Designing a minibinder against a DUF4224 domain-containing protein

The surface covered by the binder consisted of a short stretch of helix and the loop that followed it, with several arginines lying among nonpolar and acidic side chains. It belonged to a DUF4224 domain-containing protein from Alcaligenaceae, and the sequence used may represent just one domain.

Target sequence: MPETSILLKRPELEELTGTKQPLRMAAWLERRHWVYEPPERRGEIPKVSRQHFEDRMSGKSTTPRRSGPRVDFFLTS

Starting binder, 85 residues: LSIETLLRMARRAYAEAKDFVDLAGDELSDDEAIVVASRLLIEHAERYLRNPDGKDARDELEFIRELAEQLDELREKVRRRRAAQ

Structure prediction before any mutation:
Amino acid sequence: MPETSILLKRPELEELTGTKQPLRMAAWLERRHWVYEPPERRGEIPKVSRQHFEDRMSGKSTTPRRSGPRVDFFLTS
Amino acid sequence: LSIETLLRMARRAYAEAKDFVDLAGDELSDDEAIVVASRLLIEHAERYLRNPDGKDARDELEFIRELAEQLDELREKVRRRRAAQ
Repeated sequence: MPETSILLKRPELEELTGTKQPLRMAAWLERRHWVYEPPERRGEIPKVSRQHFEDRMSGKSTTPRRSGPRVDFFLTS
Repeated sequence: LSIETLLRMARRAYAEAKDFVDLAGDELSDDEAIVVASRLLIEHAERYLRNPDGKDARDELEFIRELAEQLDELREKVRRRRAAQ
């Protein structure tokens, strides 16, 4: 049974960014204002959600973190 | 090399590359990678120094070493490119 990753896989990031080096992948994403999480350990690639990738490629993408709820919103009861 | 030495190197590399990236705007992919590598090295080196005996310290050192190696390679590449101009 095939499983669809919630994060882009390495070959997908390589195709998107044009590089195999994780630090260059991250630089490519950052310059183009993609939402990503940087590598946290040796050998990790940047983390880009599949949903964000699909949104950007369709032209519907927004920057969720800038329009998302703030921490004080989550603290209200 | 000590963590403090690597931290000083990364802060210097970050400052130098960031200035170029902010001024140039476009075709500086190696300098952009230096900015990312330096920022990560600084973050993880500072994290290690705050808790060098923590359960994640070994993984932090491994990542710090990888970042330092890649940062050295990028800086050498930029140095060669500028010398050829």

The target's helix presented L23, R24, A26, A27, W28, E30, R31 and R32, and its loop presented Y36 and the run from P38 to G43. The binder met this surface with its second and third helices and the loop leading into helix 2. Each step made one or two replacements in the parent sequence, meaning the best design up to that point. However plausible they seem, all structures and binding effects here were computed, and none was measured.

Step 1. The replacement was D to W at position 30, in binder helix 2, where the aspartate had formed a salt bridge with target R24. Predicted affinity fell, and the parent sequence was kept. The variant could not be placed reliably on the target, so its contacts were unknown. Loss of the charge pair, the bulk of the indole ring, or both may have been responsible.

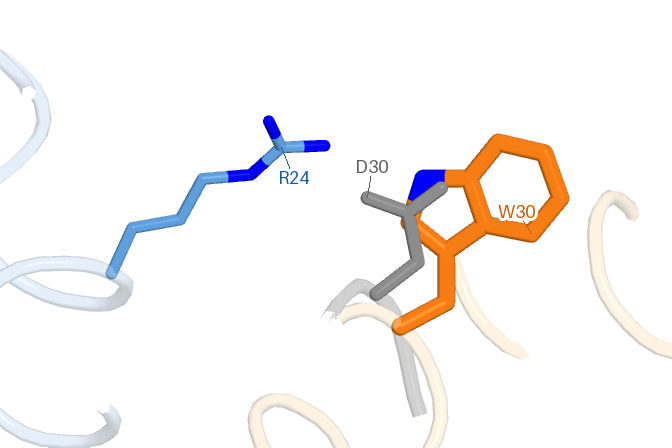
D to W at binder position 30 beside target R24, with the old side chain in gray, the new one in orange and the target in blue. The close-ups each come from a single predicted structure, whose polar contacts are dashed; a bond that most other predictions lack is treated as absent in the text.

Step 2. Two replacements were made in helix 2, H to F at position 44 and R to F at position 47. The histidine had rested against target E40, and the arginine had paired with its charge. The calculation strongly disfavored the variant and gave no trustworthy binding arrangement. Phenyl rings probably made poor partners for a carboxylate, although the two replacements could not be judged separately.

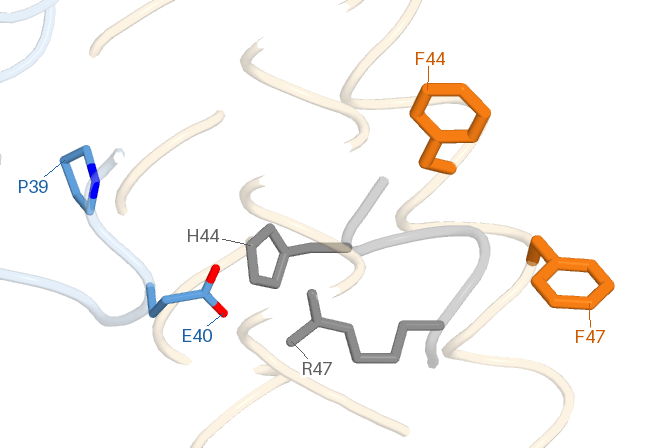
H to F at position 44 and R to F at position 47, overlaid on the earlier pose, with target P39 and E40.

Step 3. In the binder's loop, E to V at position 27 replaced a glutamate that had made no lasting contact with the target. The variant outperformed the parent sequence in silico and took its place. V27 lay against target R31 and formed a backbone hydrogen bond with it. Binder D26 and E32 lost their salt bridges to that arginine, while binder V36 traded contact with target A27 for target E30. Valine may have settled the loop against the arginine well enough to outweigh the lost charge pairs.

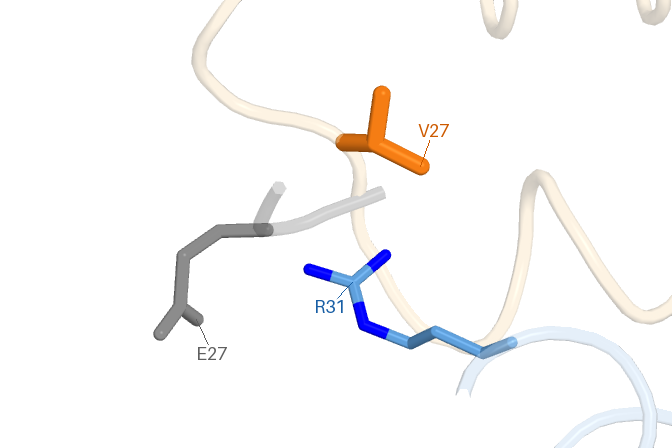
E to V at position 27 with target R31, the old binder overlaid on the new pose.

Step 4. Helix 2 received A to M at position 37 and E to F at position 43. The alanine had only grazed target L23, and the glutamate had sat near the like charge of target E40. Together the replacements were predicted to be severely damaging, and no dependable model of the complex emerged. Any relief of repulsion was perhaps overwhelmed by crowding from one or both larger side chains.

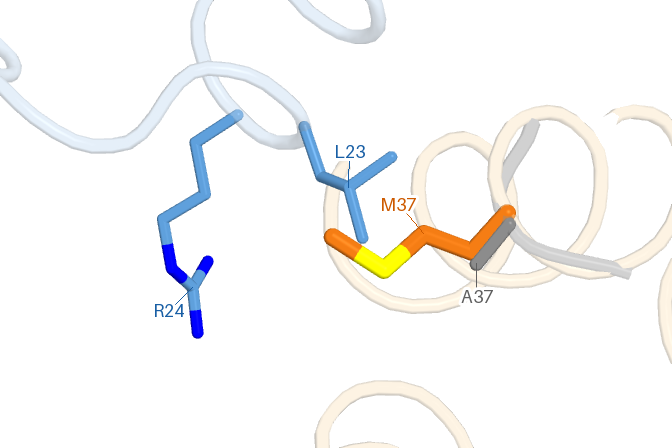
A to M at position 37, overlaid on the earlier pose, with target L23 and R24.

Step 5. E to P at position 32 altered a helix 2 residue that had leaned on target A27 and R31. Predicted affinity fell steeply. The proline touched target E30 and R31, and farther away binder F63 lost contact with target P39. Proline lacks the amide hydrogen needed for helical hydrogen bonding, so it probably distorted helix 2.

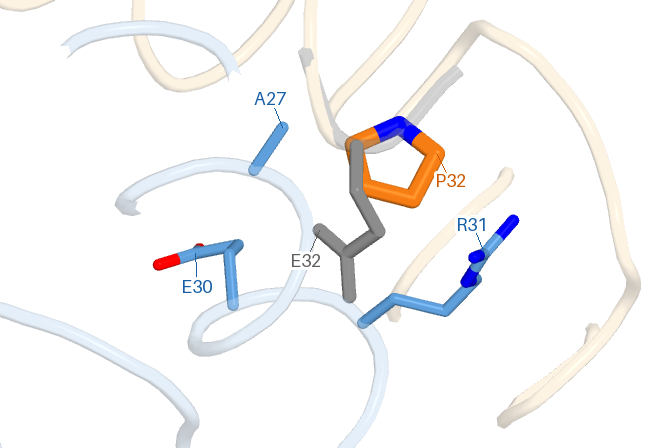
E to P at position 32 with target A27, E30 and R31, the old binder overlaid on the new pose.

Step 6. The binder's loop received L to F at position 28, where leucine had made only glancing contact with target R31. This variant came out behind in the prediction. The phenylalanine found no steady partner on the target, although binder V36 regained contact with target A27. These contacts did not explain the decline.

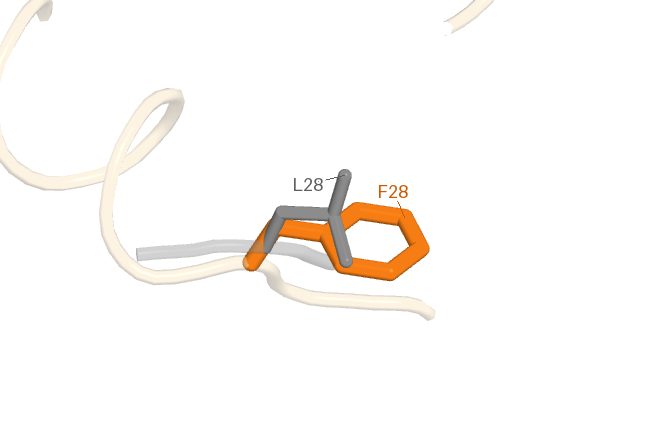
L to F at position 28, the old binder overlaid on the new pose, with no target residue near enough to draw.

Step 7. At the start of helix 2, S to E at position 29 replaced a serine that had brushed target R24 and A27. Predicted affinity rose, and the variant became the parent sequence. The glutamate lay against target W28 and formed salt bridges with target R31 and R32. An acid suited this basic patch, but the gain could also have come from a larger side chain making fuller contact than serine.

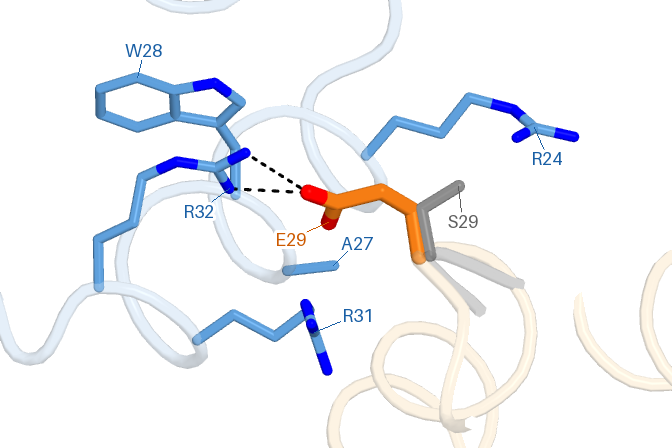
S to E at position 29 with target R24, A27, W28, R31 and R32.

Step 8. E to L at position 32 was combined with E to Y at position 66, in helix 3. Binder E32 had touched target A27, R31 and the similarly charged E30, while binder E66 had lain along target R42 and paired with its charge. The calculation showed no clear preference, so the parent sequence stayed. The binder shifted, with leucine against target A27 and R31 and tyrosine against target R42. Binder E69 gained a salt bridge to target R42, while binder V36, A37 and D56 lost their respective interactions with target E30, L23 and R41. Gains and losses may have cancelled.

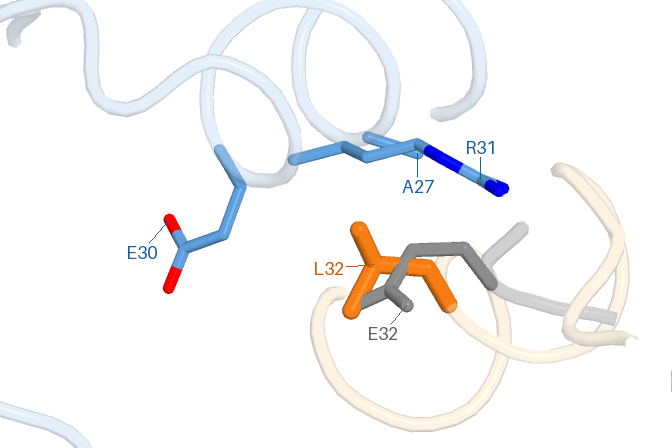
E to L at position 32 with target A27, E30 and R31.

Step 9. L to S at position 28 replaced the loop leucine that had skimmed target R31. The change was predicted to be tolerated, without benefit, and was not carried forward. Serine touched the same arginine just as lightly, and the salt bridge from binder D56 to target R41 disappeared. Neither that bridge nor the leucine's bulk appeared essential.

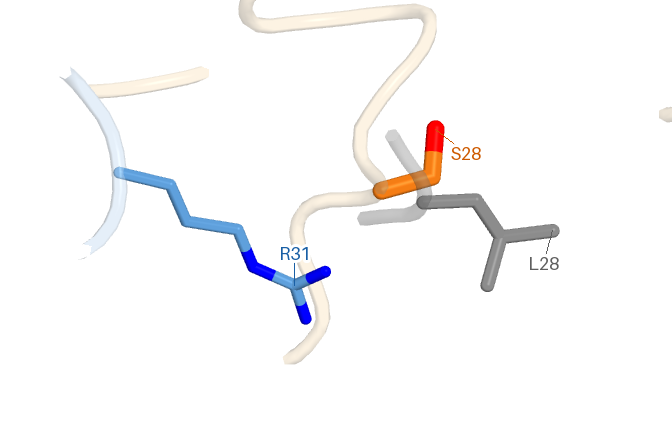
L to S at position 28 with target R31.

Step 10. E to M at position 32 came with D to A at position 59, in helix 3. The glutamate had contacted target A27, E30 and R31, and the aspartate had formed a salt bridge with target R41. The pair was favored by the calculation and entered the parent sequence. Methionine kept the glutamate's contacts without placing a negative charge beside target E30, and alanine still touched target R41. Removing repulsion while preserving packing was a plausible reason, but neither replacement was tested alone.

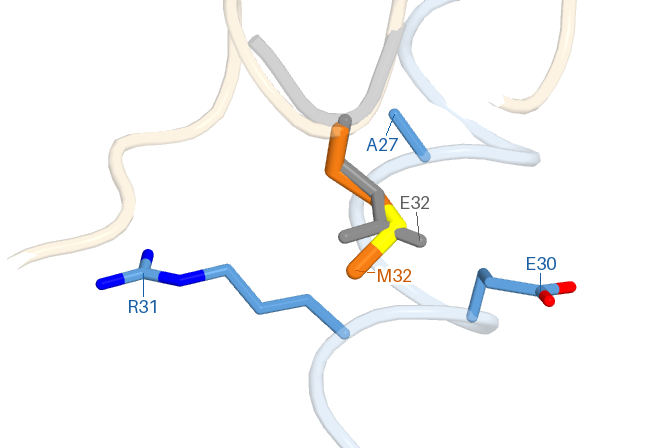
E to M at position 32 with target A27, E30 and R31.

Step 11. E to D at position 66 shortened the helix 3 side chain that had lain against target R42 in a salt bridge. Predicted affinity was essentially unchanged, and glutamate was retained. Aspartate kept the contact but lost the bridge. As with tyrosine in step 8, this suggested that a charge pair at this position mattered little.

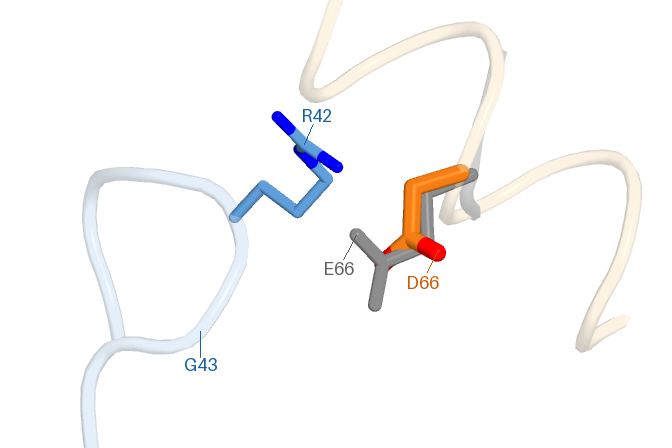
E to D at position 66 with target R42 and G43.

Step 12. E to V at position 29 removed the glutamate that had touched target W28 and bridged to target R31 and R32. The variant came out level in the prediction and was not adopted. Valine rested on target R24 instead. The salt bridges therefore seemed dispensable, at least when other packing took their place.

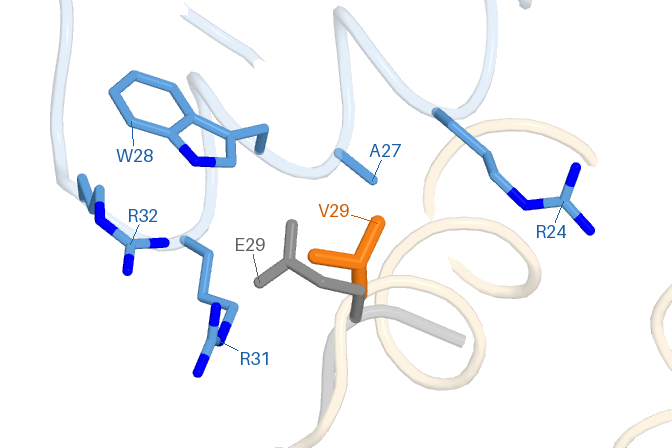
E to V at position 29 with target R24, A27, W28, R31 and R32.

Step 13. E to R at position 29 was paired with A to L at position 59. The glutamate had engaged target W28, R31 and R32, and the alanine had sat against target R41. The variant underperformed in silico by a wide margin. The binder moved, and its new arginine made no stable contact, while the leucine still reached target R41. Repulsion from the target's arginines was a likely cause, though the larger residue at binder position 59 may have contributed.

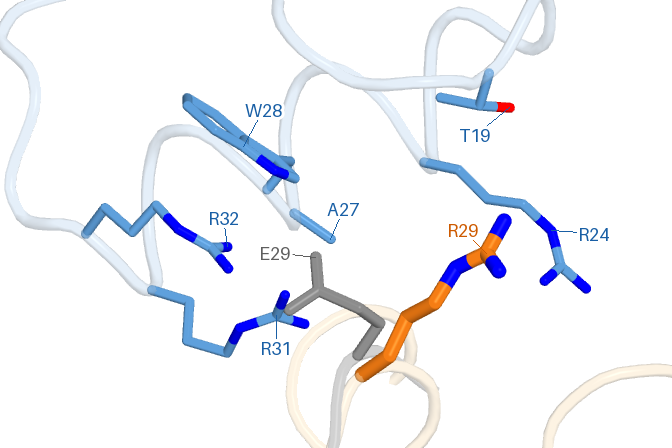
E to R at position 29 with target T19, R24, A27, W28, R31 and R32.

Step 14. This step made L to E at position 28 and L to V at position 40. The first leucine had hardly reached target R31, whereas the second, in helix 2, had pressed against target P38. The calculation disfavored the pair. Glutamate remained at the fringe of target R31 without a salt bridge, and valine still met target P38, so the contacts offered no clear explanation. Valine's shorter reach or weaker helix preference may have mattered, but its effect was not isolated.

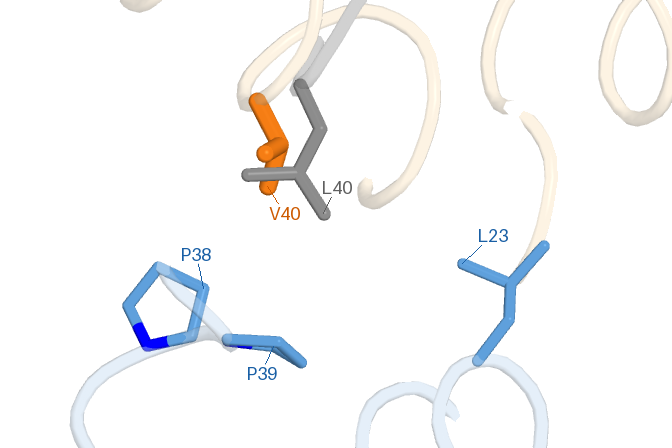
L to V at position 40 with target L23, P38 and P39.

Step 15. L to D at position 28 accompanied F to Q at position 63. The leucine had lightly touched target R31, while the phenylalanine, in helix 3, had spread across target P39, E40, R41 and R42. Predicted affinity fell sharply, and the binder's placement became uncertain. Because position 28 had accepted serine, loss of the broad aromatic contact seemed the likelier cause, although harm from the aspartate could not be excluded.

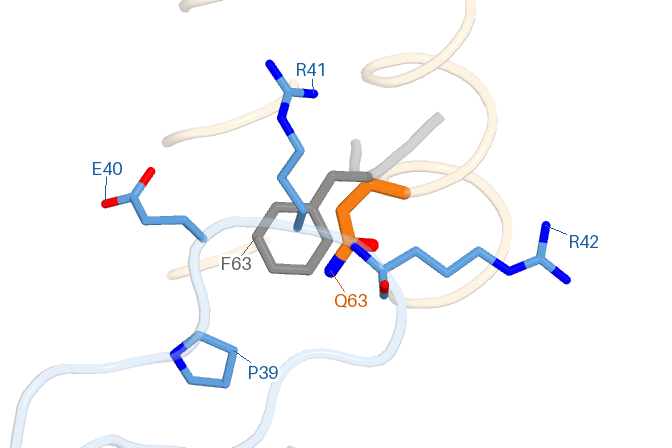
F to Q at position 63 with target P39, E40, R41 and R42.

Step 16. Helix 2 received A to S at position 33 and V to Q at position 36. The alanine had just reached target L23 and A27, and the valine had nestled among target L23, A26 and E30. The variant came out far behind in the prediction, with no reliable bound arrangement. Polar groups are costly to bury without hydrogen-bond partners, which may explain why this pair suited the largely nonpolar patch so poorly.

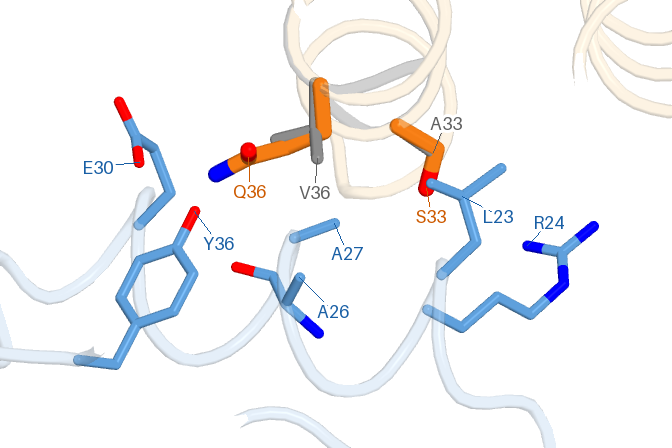
A to S at position 33 and V to Q at position 36, overlaid on the earlier pose, with target residues including L23, A26, A27 and E30.

Step 17. E to Q at position 29 neutralized the side chain that had rested on target W28 and paired with target R31 and R32. Predicted affinity held about steady, and the parent sequence was kept. Glutamine preserved the tryptophan contact without the salt bridges. Together with the valine result, this suggested that packing mattered more here than negative charge.

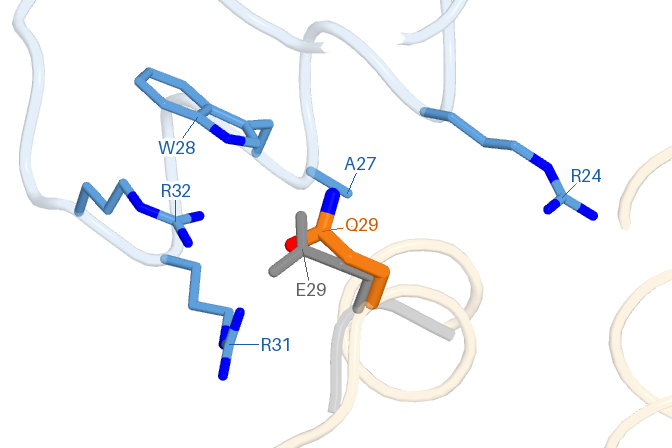
E to Q at position 29 with target R24, A27, W28, R31 and R32.

The best design overall came from step 10. It carried E to V at position 27, S to E at position 29, E to M at position 32 and D to A at position 59. It far outperformed the starting binder in silico, and its interface was modelled with confidence.

Final sequence: LSIETLLRMARRAYAEAKDFVDLAGDVLEDDMAIVVASRLLIEHAERYLRNPDGKDARAELEFIRELAEQLDELREKVRRRRAAQ

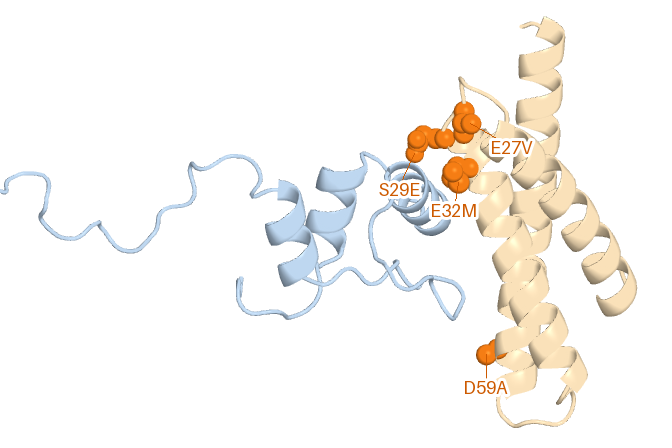
The whole final complex, with the target in pale blue, the binder in pale orange and the side chains that differ from the start as orange spheres.

Against the target's helix, the predictions favored a binder with valine at position 27 beside target R31, aspartate at position 30 opposite target R24, and compact nonpolar residues at positions 33, 36 and 37. Binder position 29 did about equally well with glutamate, glutamine or valine, and methionine at position 32 was favored together with alanine at position 59. Against the target's loop, they favored keeping binder L40 on target P38, aromatic binder F63 across target P39 to R42, and polar or basic binder H44 and R47 beside target E40. Apart from positions 27, 29 and 30, these preferences rested on paired replacements. Salt bridges from binder positions 29 and 66 appeared optional. The calculations argued against proline at position 32 and large aromatics at positions 28 and 30. With less certainty about the individual cause, they also argued against positive charge at position 29, added bulk at positions 37 and 43, and polar replacements at positions 33, 36 and 63.